Interviewer: What is the target?

Designer: A DOG1 domain-containing protein from flowering plants, possibly just one domain of it. The site is a helical surface mixing acidic and hydrophobic side chains.

Interviewer: The target sequence is: MSEAPPKQVAIAMEKLGQAERIIADIQIDADCLLEALFISAGQPHQGNIKPIQVFVREHECMEQHFQDLQSLVLMK

The starting binder, a nanobody, is: DVQLQESGGGLVQAGGSLRLSCAASGSFPSSYSAGWWRQAPGKEREFVARIFPGEYTRLADSVKGRFTISIDSAENTLALQMNRLKPEDTAVYYCFARARRSYWGQGTQVTVSS

Modelled complex:
């Protein structure tokens, strides 16, 4: 019979990769939130996107990434 | 689920130009921000460029004046025009899009030879 690595090891490696990407996303979220606060007053925007709308969208995106991380961590 | 596909990577001489493209399988034009990150061997991943739907752009200091980011909504693609390439630009370049959450491409290798 094969001594190949168990599927559990492959699954664990994939989950670690997913967690690293989510953490990187949260780091991007923080940068994007700061950008929305500091740059929006100094840069013109199209009438369809307002600075406060960008901030709200960044906050919603960050919340989703935290939920994604929580879901990943709680999986057995 | 949004899938991103990069293209345009390759080997180029220093001083040359290269154009990366990123196509989305889903609603790429509905993303409120998209951009590029890169990672060189033995280095941390670094921000390169980002664009918002109003065509506001932000570029890393190391690439300002050399790189340009744009979205072609008719073609549903994100582009990175890289000019005056240097060996230190050698890296894997990752496309990303921000919609309800972030989505990432698999990366495309860019190698700049001296």
């Amino acid at each position: 019979m094969s001594e190949a690595p168990p599927k559990q090891v492959a699954i664990a490696m994939e989950k670690l990769g997913q967690a690293e990407r989510i953490i990187a996303d949260i780091q991007i979220d923080a940068d994007c939130l700061l950008e929305a606060l500091f740059i929006s007053a100094g840069q013109p925007h199209q009438g369809n996107i307002k600075p406060i709308q960008v901030f709200v969208r960044e906050h919603e995106c960050m919340e989703q990434h935290f939920q994604d991380l929580q879901s990943l961590v709680l999986m057995k | 689920d949004v899938q991103l596909q990069e293209s345009g990577g390759g080997l180029v001489q220093a001083g040359g130009s290269l154009r990366l493209s990123c196509a989305a399988s889903g609603s790429f034009p509905s993303s409120y921000s998209a951009g590029w990150w890169r990672q060189a061997p033995g280095k941390e991943r670094e921000f390169v460029a980002r664009i918002f739907p109003g065509e506001y752009t932000r570029l890393a200091d190391s690439v300002k004046g050399r790189f340009t980011i744009s979205i072609d909504s008719a073609e549903n693609t994100l582009a990175l025009q890289m000019n005056r390439l240097k060996p230190e630009d050698t890296a894997v370049y990752y496309c990303f899009a921000r919609a309800r959450r972030s989505y990432w491409g698999q990366g495309t290798q860019v190698t700049v030879s001296s």

How should I read the results?

Designer: All structures and outcomes are computed, and none is backed by experiment. Numbering runs sequentially along each chain, not by an antibody scheme.

Interviewer: The first candidate combines p.Ser31Ala in CDR1, p.Pro53Gly in CDR2 and p.Ala99Tyr in CDR3. What happens?

Designer: Predicted affinity increases, making this the working design. The new residues do little directly: Ala31 grazes target Arg57, Gly53 loosens proline's contact with target Ile49, and Tyr99 finds no lasting partner. Binder Tyr32 shifts its hydrogen bond from target Glu58 to Glu60, and binder Ser33 bonds to Glu58. The loops may settle differently, but no single edit can take credit.

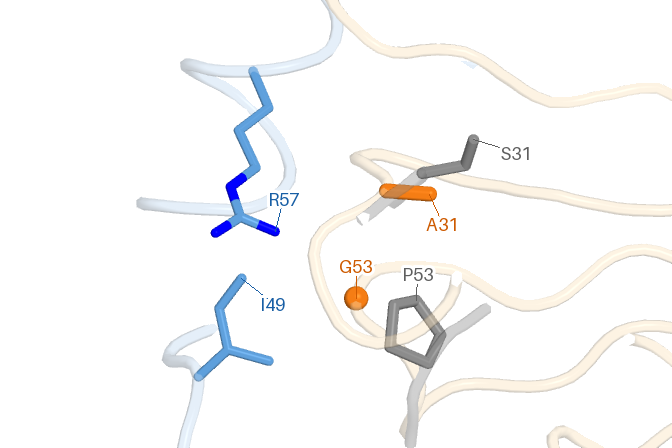
Edits p.Pro53Gly and p.Ser31Ala near target Ile49 and Arg57, with old side chains gray, new ones orange and target residues blue. Each close-up shows one of several predicted models, with close polar atoms joined by dashes; the description keeps to bonds found in a majority of the models.

Interviewer: What about p.Phe52Leu in CDR2 with p.Arg98Gln in CDR3?

Designer: The pair is predicted to improve binding and is carried forward. Leu52 keeps phenylalanine's contacts with target Cys32, Glu35 and Val54, dropping Ile39 and Glu58. Gln98 trades salt bridges to target Asp29 and Glu58 for a hydrogen bond to Asp29. Smaller side chains may fit better, though the contacts alone don't explain the gain.

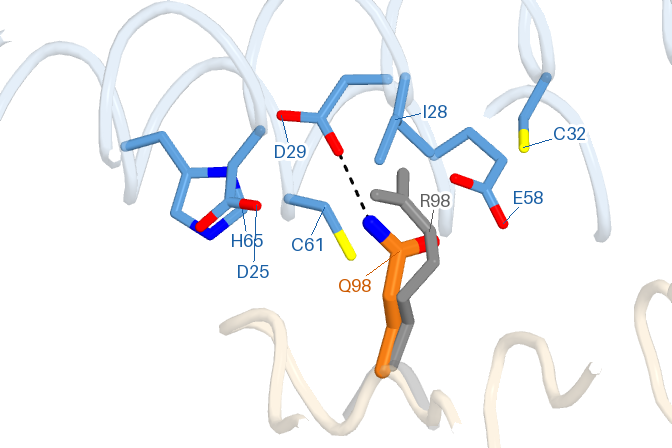
Edit p.Arg98Gln among target Asp29, Glu58 and Cys61.

Interviewer: And p.Tyr56Asp in CDR2 with p.Phe96Tyr in CDR3?

Designer: Predicted affinity decreases sharply, and no reliable binding arrangement emerges. Tyr56 lies against target Ile39, His45, Ile49, Pro51 and Val54, a largely hydrophobic patch that probably suits a short, charged aspartate poorly. The other edit adds a hydroxyl to a ring resting on target Ile28, which could also cost something.

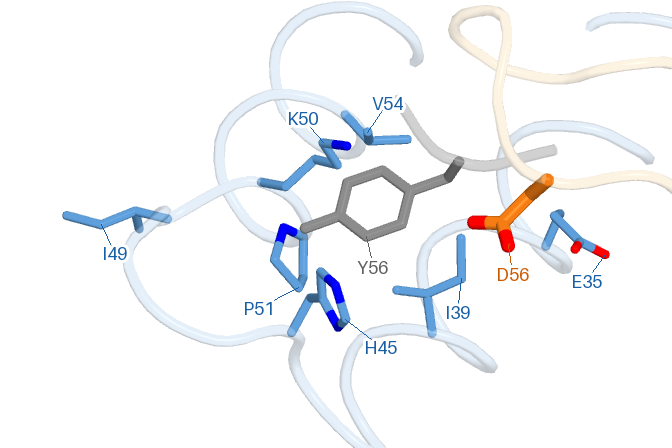
Edit p.Tyr56Asp near target Ile39, Ile49 and Val54.

Interviewer: How do p.Tyr32Asn in CDR1 and p.Arg58Gln in CDR2 fare?

Designer: They are predicted to be strongly deleterious. Asn32 bonds to the backbone of target Arg57 but gives up tyrosine's contacts with Glu60 and Cys61. Gln58 still touches target Glu35, now without a complementary charge, and binder Arg50 loses its salt bridge to that glutamate.

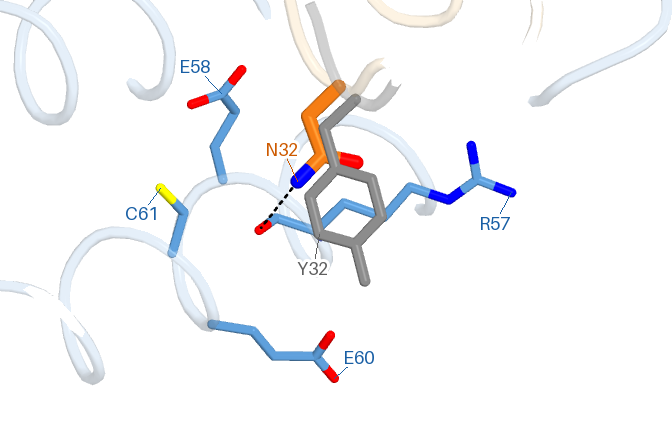
Edit p.Tyr32Asn beside target Arg57, Glu60 and Cys61.

Interviewer: Suppose CDR2 takes p.Glu55Gln and p.Tyr56Met?

Designer: That is predicted to impair binding severely, leaving the placement uncertain. In the working design, Glu55 bonds to the backbone of target Asn48 and Ile49, and Tyr56 to that of Ile49. Methionine is hydrophobic but lacks the ring and hydroxyl, so greasiness alone may not suffice.

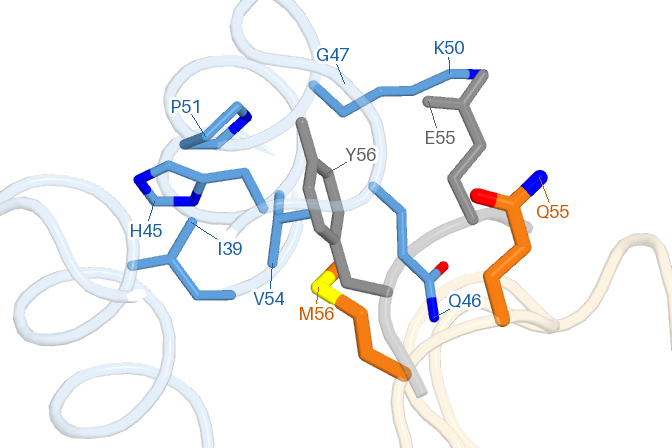
Edits p.Tyr56Met and p.Glu55Gln near target Ile39, His45 and Gly47.

Interviewer: What comes of p.Tyr32Gly with p.Arg100Asn in CDR3?

Designer: Predicted affinity decreases. Glycine only skims the helix where tyrosine rests on target Arg57 and Cys61 and bonds to Glu60. Position 100 makes light contact either way. Binder Glu55 gains a salt bridge to target Lys50 but loses its backbone bonds.

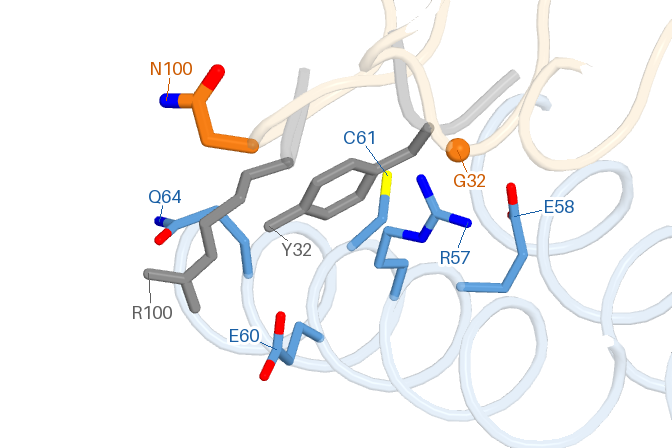
Edits p.Tyr32Gly and p.Arg100Asn facing target Arg57, Cys61 and Gln64.

Interviewer: And p.Tyr32Phe alongside p.Ser102Lys in CDR3?

Designer: This candidate is predicted to be highly deleterious, with no dependable model of the complex. Phenylalanine cannot make tyrosine's bond to target Glu60. Ser102 sits against target Asp25, its backbone bonded to His65, so a long lysine might crowd that spot despite its favorable charge.

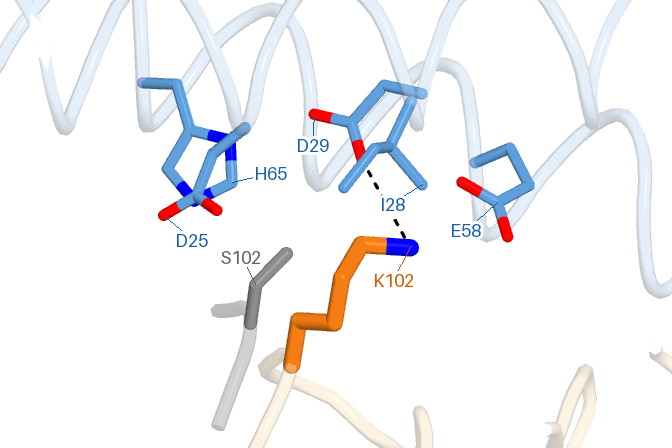
Edit p.Ser102Lys near target Asp25 and His65.

Interviewer: What follows from p.Gly53Arg and p.Phe96Met?

Designer: A large decrease in predicted affinity, and no trustworthy docking. Gly53 lies close to target Ile49, Val54 and Arg57, where arginine would add bulk and a like charge. Methionine also replaces the ring against target Ile28. Either could be responsible.

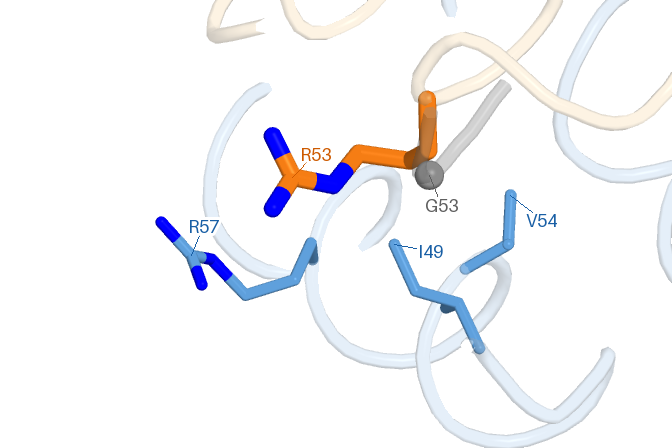
Edit p.Gly53Arg beside target Ile49, Val54 and Arg57.

Interviewer: How about p.Leu52Asn with p.Gln98His?

Designer: They are predicted to impair binding greatly, and the nanobody finds no clear position. Asparagine puts a polar amide where leucine covers target Cys32 and Val54. Histidine's stiffer ring may not reproduce glutamine's bond to target Asp29.

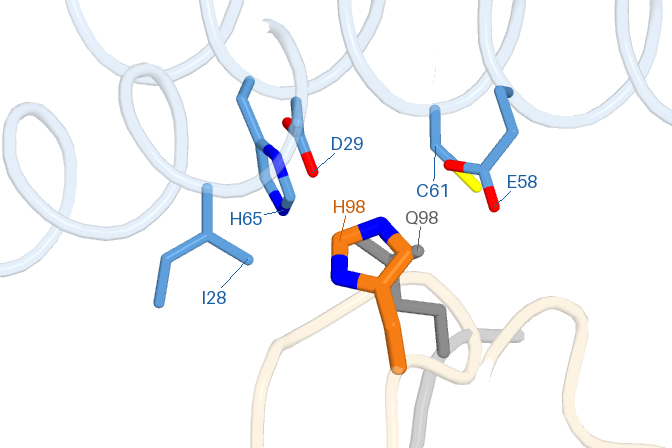
Edit p.Gln98His near target Asp29, Glu58 and Cys61.

Interviewer: What if p.Tyr32Gly comes with p.Thr57Ser in CDR2?

Designer: The combination is predicted to be deleterious. Gly32 merely brushes target Arg57 and Glu58, and Ser57 loses threonine's faint contact with target Glu35. Both glycine candidates fall behind, suggesting that binder position 32 benefits from a side chain.

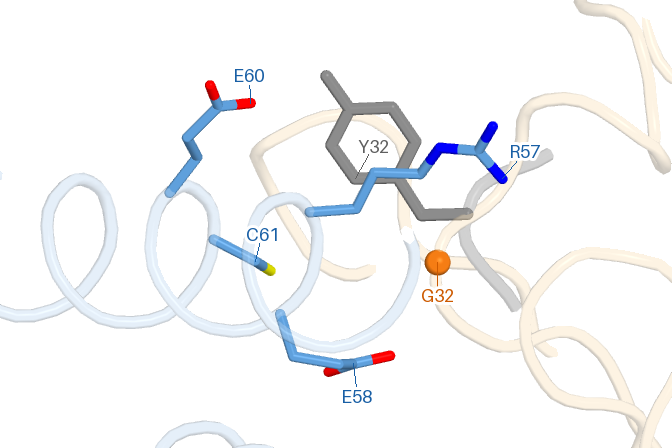
Edit p.Tyr32Gly opposite target Arg57, Glu60 and Cys61.

Interviewer: And p.Tyr32Asn, p.Arg58Gln and p.Arg100Thr together?

Designer: Predicted affinity decreases steeply. Asn32 keeps only target Arg57 as a partner, and Thr100 makes glancing contacts, as arginine does. Gln58 hydrogen-bonds to target Glu35, but binder Arg50 again loses its salt bridge there, engaging Asp31 instead. That repeated loss suggests the neutral residue unsettles the pairing around Glu35.

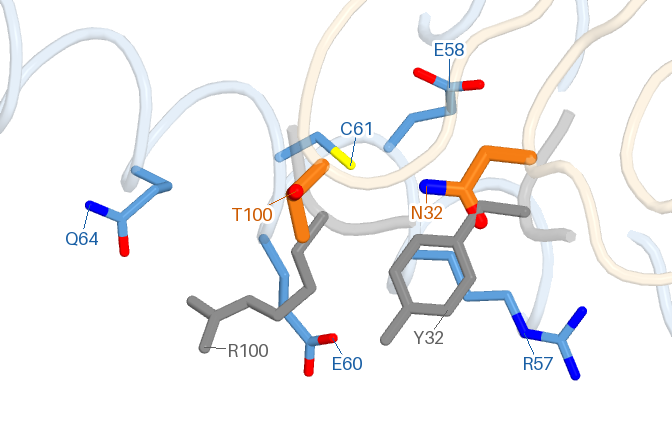
Edits p.Tyr32Asn and p.Arg100Thr near target Arg57, Cys61 and Gln64.

Interviewer: What do p.Ser33Asp in CDR1 and p.Thr57Asn do?

Designer: They are predicted to impair binding. Where serine lightly meets target Glu58, aspartate brings a negative charge close to another, so repulsion is plausible. Asn57 also loses the faint contact with target Glu35.

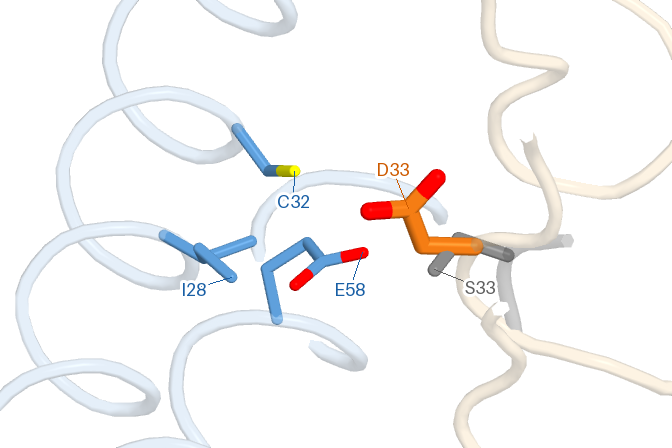
Edit p.Ser33Asp next to target Glu58.

Interviewer: What about p.Tyr32Asn with p.Ala34Val, both in CDR1?

Designer: This pair is predicted to be beneficial and joins the working design. Asn32 gives up target Glu60 and Cys61 but hydrogen-bonds to Arg57. Val34, like alanine, has no stable target contact, so any effect is presumably indirect. Binder Leu52 adds target Ala36 and Glu58, and Gly53's backbone bonds to target Lys50, while binder Glu55 loses its backbone bonds. The earlier Asn32 candidates may have suffered from p.Arg58Gln, or from lacking Val34.

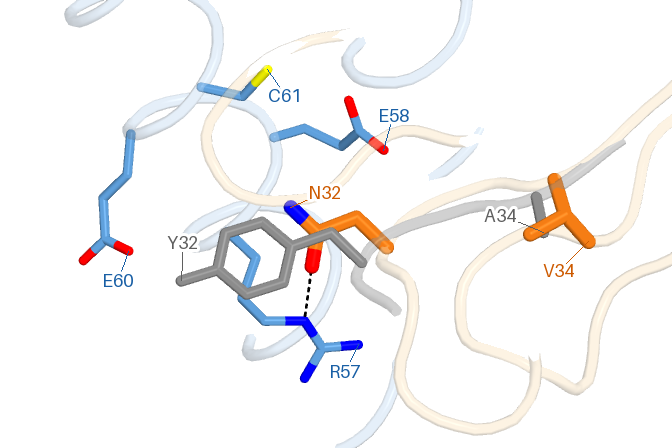
Edits p.Tyr32Asn and p.Ala34Val, with target Arg57, Glu58 and Cys61.

Interviewer: From there, how do p.Leu52Ile and p.Tyr99Leu fare?

Designer: Predicted affinity decreases dramatically, with no convincing bound arrangement. Leu52 nestles among target Cys32, Glu35, Ala36, Val54 and Glu58, and isoleucine, branching nearer the backbone, may fit badly. Tyr99 only grazes target Cys61, but could matter for loop shape.

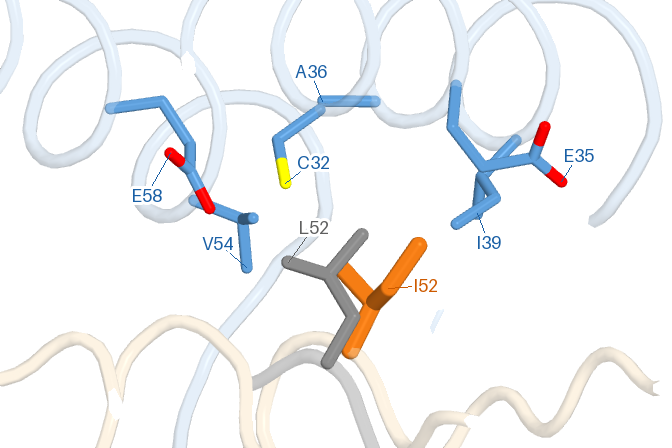
Edit p.Leu52Ile among target Cys32, Ala36 and Val54.

Interviewer: And p.Leu52Arg with p.Arg100Gln?

Designer: They are predicted to be severely deleterious, and the complex is again unresolved. Despite the nearby glutamates, arginine is probably too long and polar for leucine's niche. The second edit also disturbs a residue that now hydrogen-bonds to target Gln64.

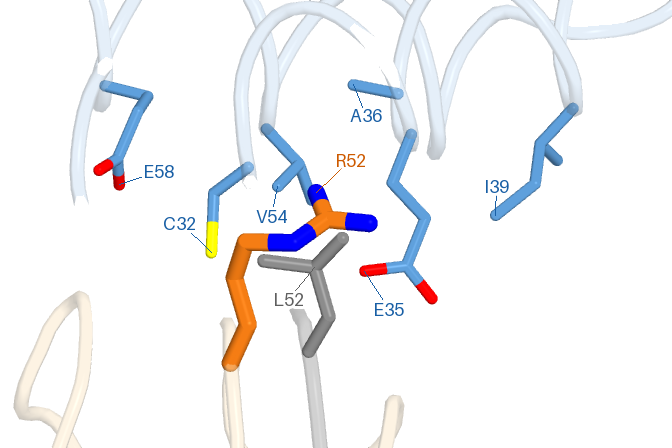
Edit p.Leu52Arg near target Glu35, Val54 and Glu58.

Interviewer: What happens with p.Tyr56Arg and p.Tyr99Phe?

Designer: The candidate is predicted to impair binding substantially. Arg56 keeps target Ile39 and gains a salt bridge to Glu35, but leaves Lys50. Binder Arg58 loses contact with Glu35, and the bonds from binder Asn32 and Gly53 disappear. Phe99 skims target Cys61 just as tyrosine does. The new salt bridge seems to come at its neighbors' expense.

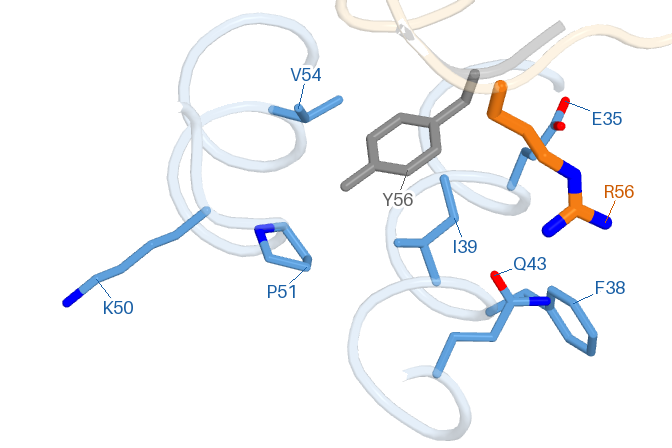
Edit p.Tyr56Arg near target Glu35, Ile39 and Lys50.

Interviewer: Which design comes out best overall?

Designer: The one carrying p.Ser31Ala, p.Tyr32Asn, p.Ala34Val, p.Phe52Leu, p.Pro53Gly, p.Arg98Gln and p.Ala99Tyr. Its predicted affinity increases greatly over the start, though the modelled interface is only moderately certain.

Its sequence is: DVQLQESGGGLVQAGGSLRLSCAASGSFPSANSVGWWRQAPGKEREFVARILGGEYTRLADSVKGRFTISIDSAENTLALQMNRLKPEDTAVYYCFAQYRRSYWGQGTQVTVSS

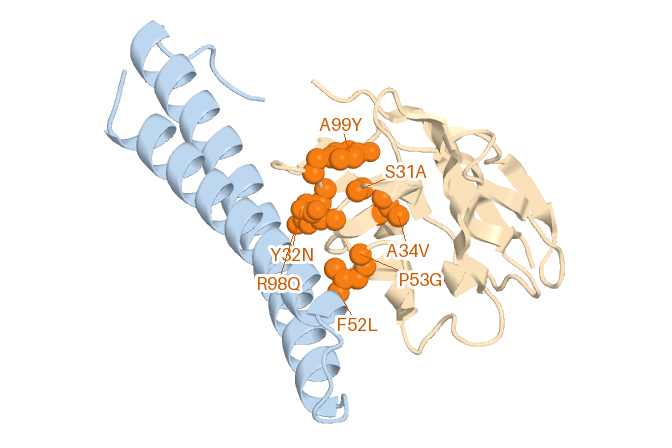
The final complex, with target pale blue, binder pale orange and side chains that differ from the start as orange spheres.

Interviewer: So what does this target want from a binder?

Designer: The predictions favor hydrophobic contacts flanked by matched polar partners. Binder Leu52 covers target Cys32, Ala36 and Val54, Tyr56 meets Ile39 and Lys50, and Trp37, Phe96 and Trp104 gather on Ile28. Positive charge suits binder positions 50 and 58, facing target Glu35, and 101, facing Asp68. Neutral amides serve at binder 32, in company with Val34, for target Arg57, and at 98 for Asp29 and Glu58. Small Gly53 and Ser102 offer backbone bonds to target Lys50 and His65.

The predictions disfavor replacing binder Leu52, Tyr56 or Arg58, glycine at 32, negative charge at 33, and long side chains at 53 or 102. Since every candidate combines edits, these single-position preferences remain inferences.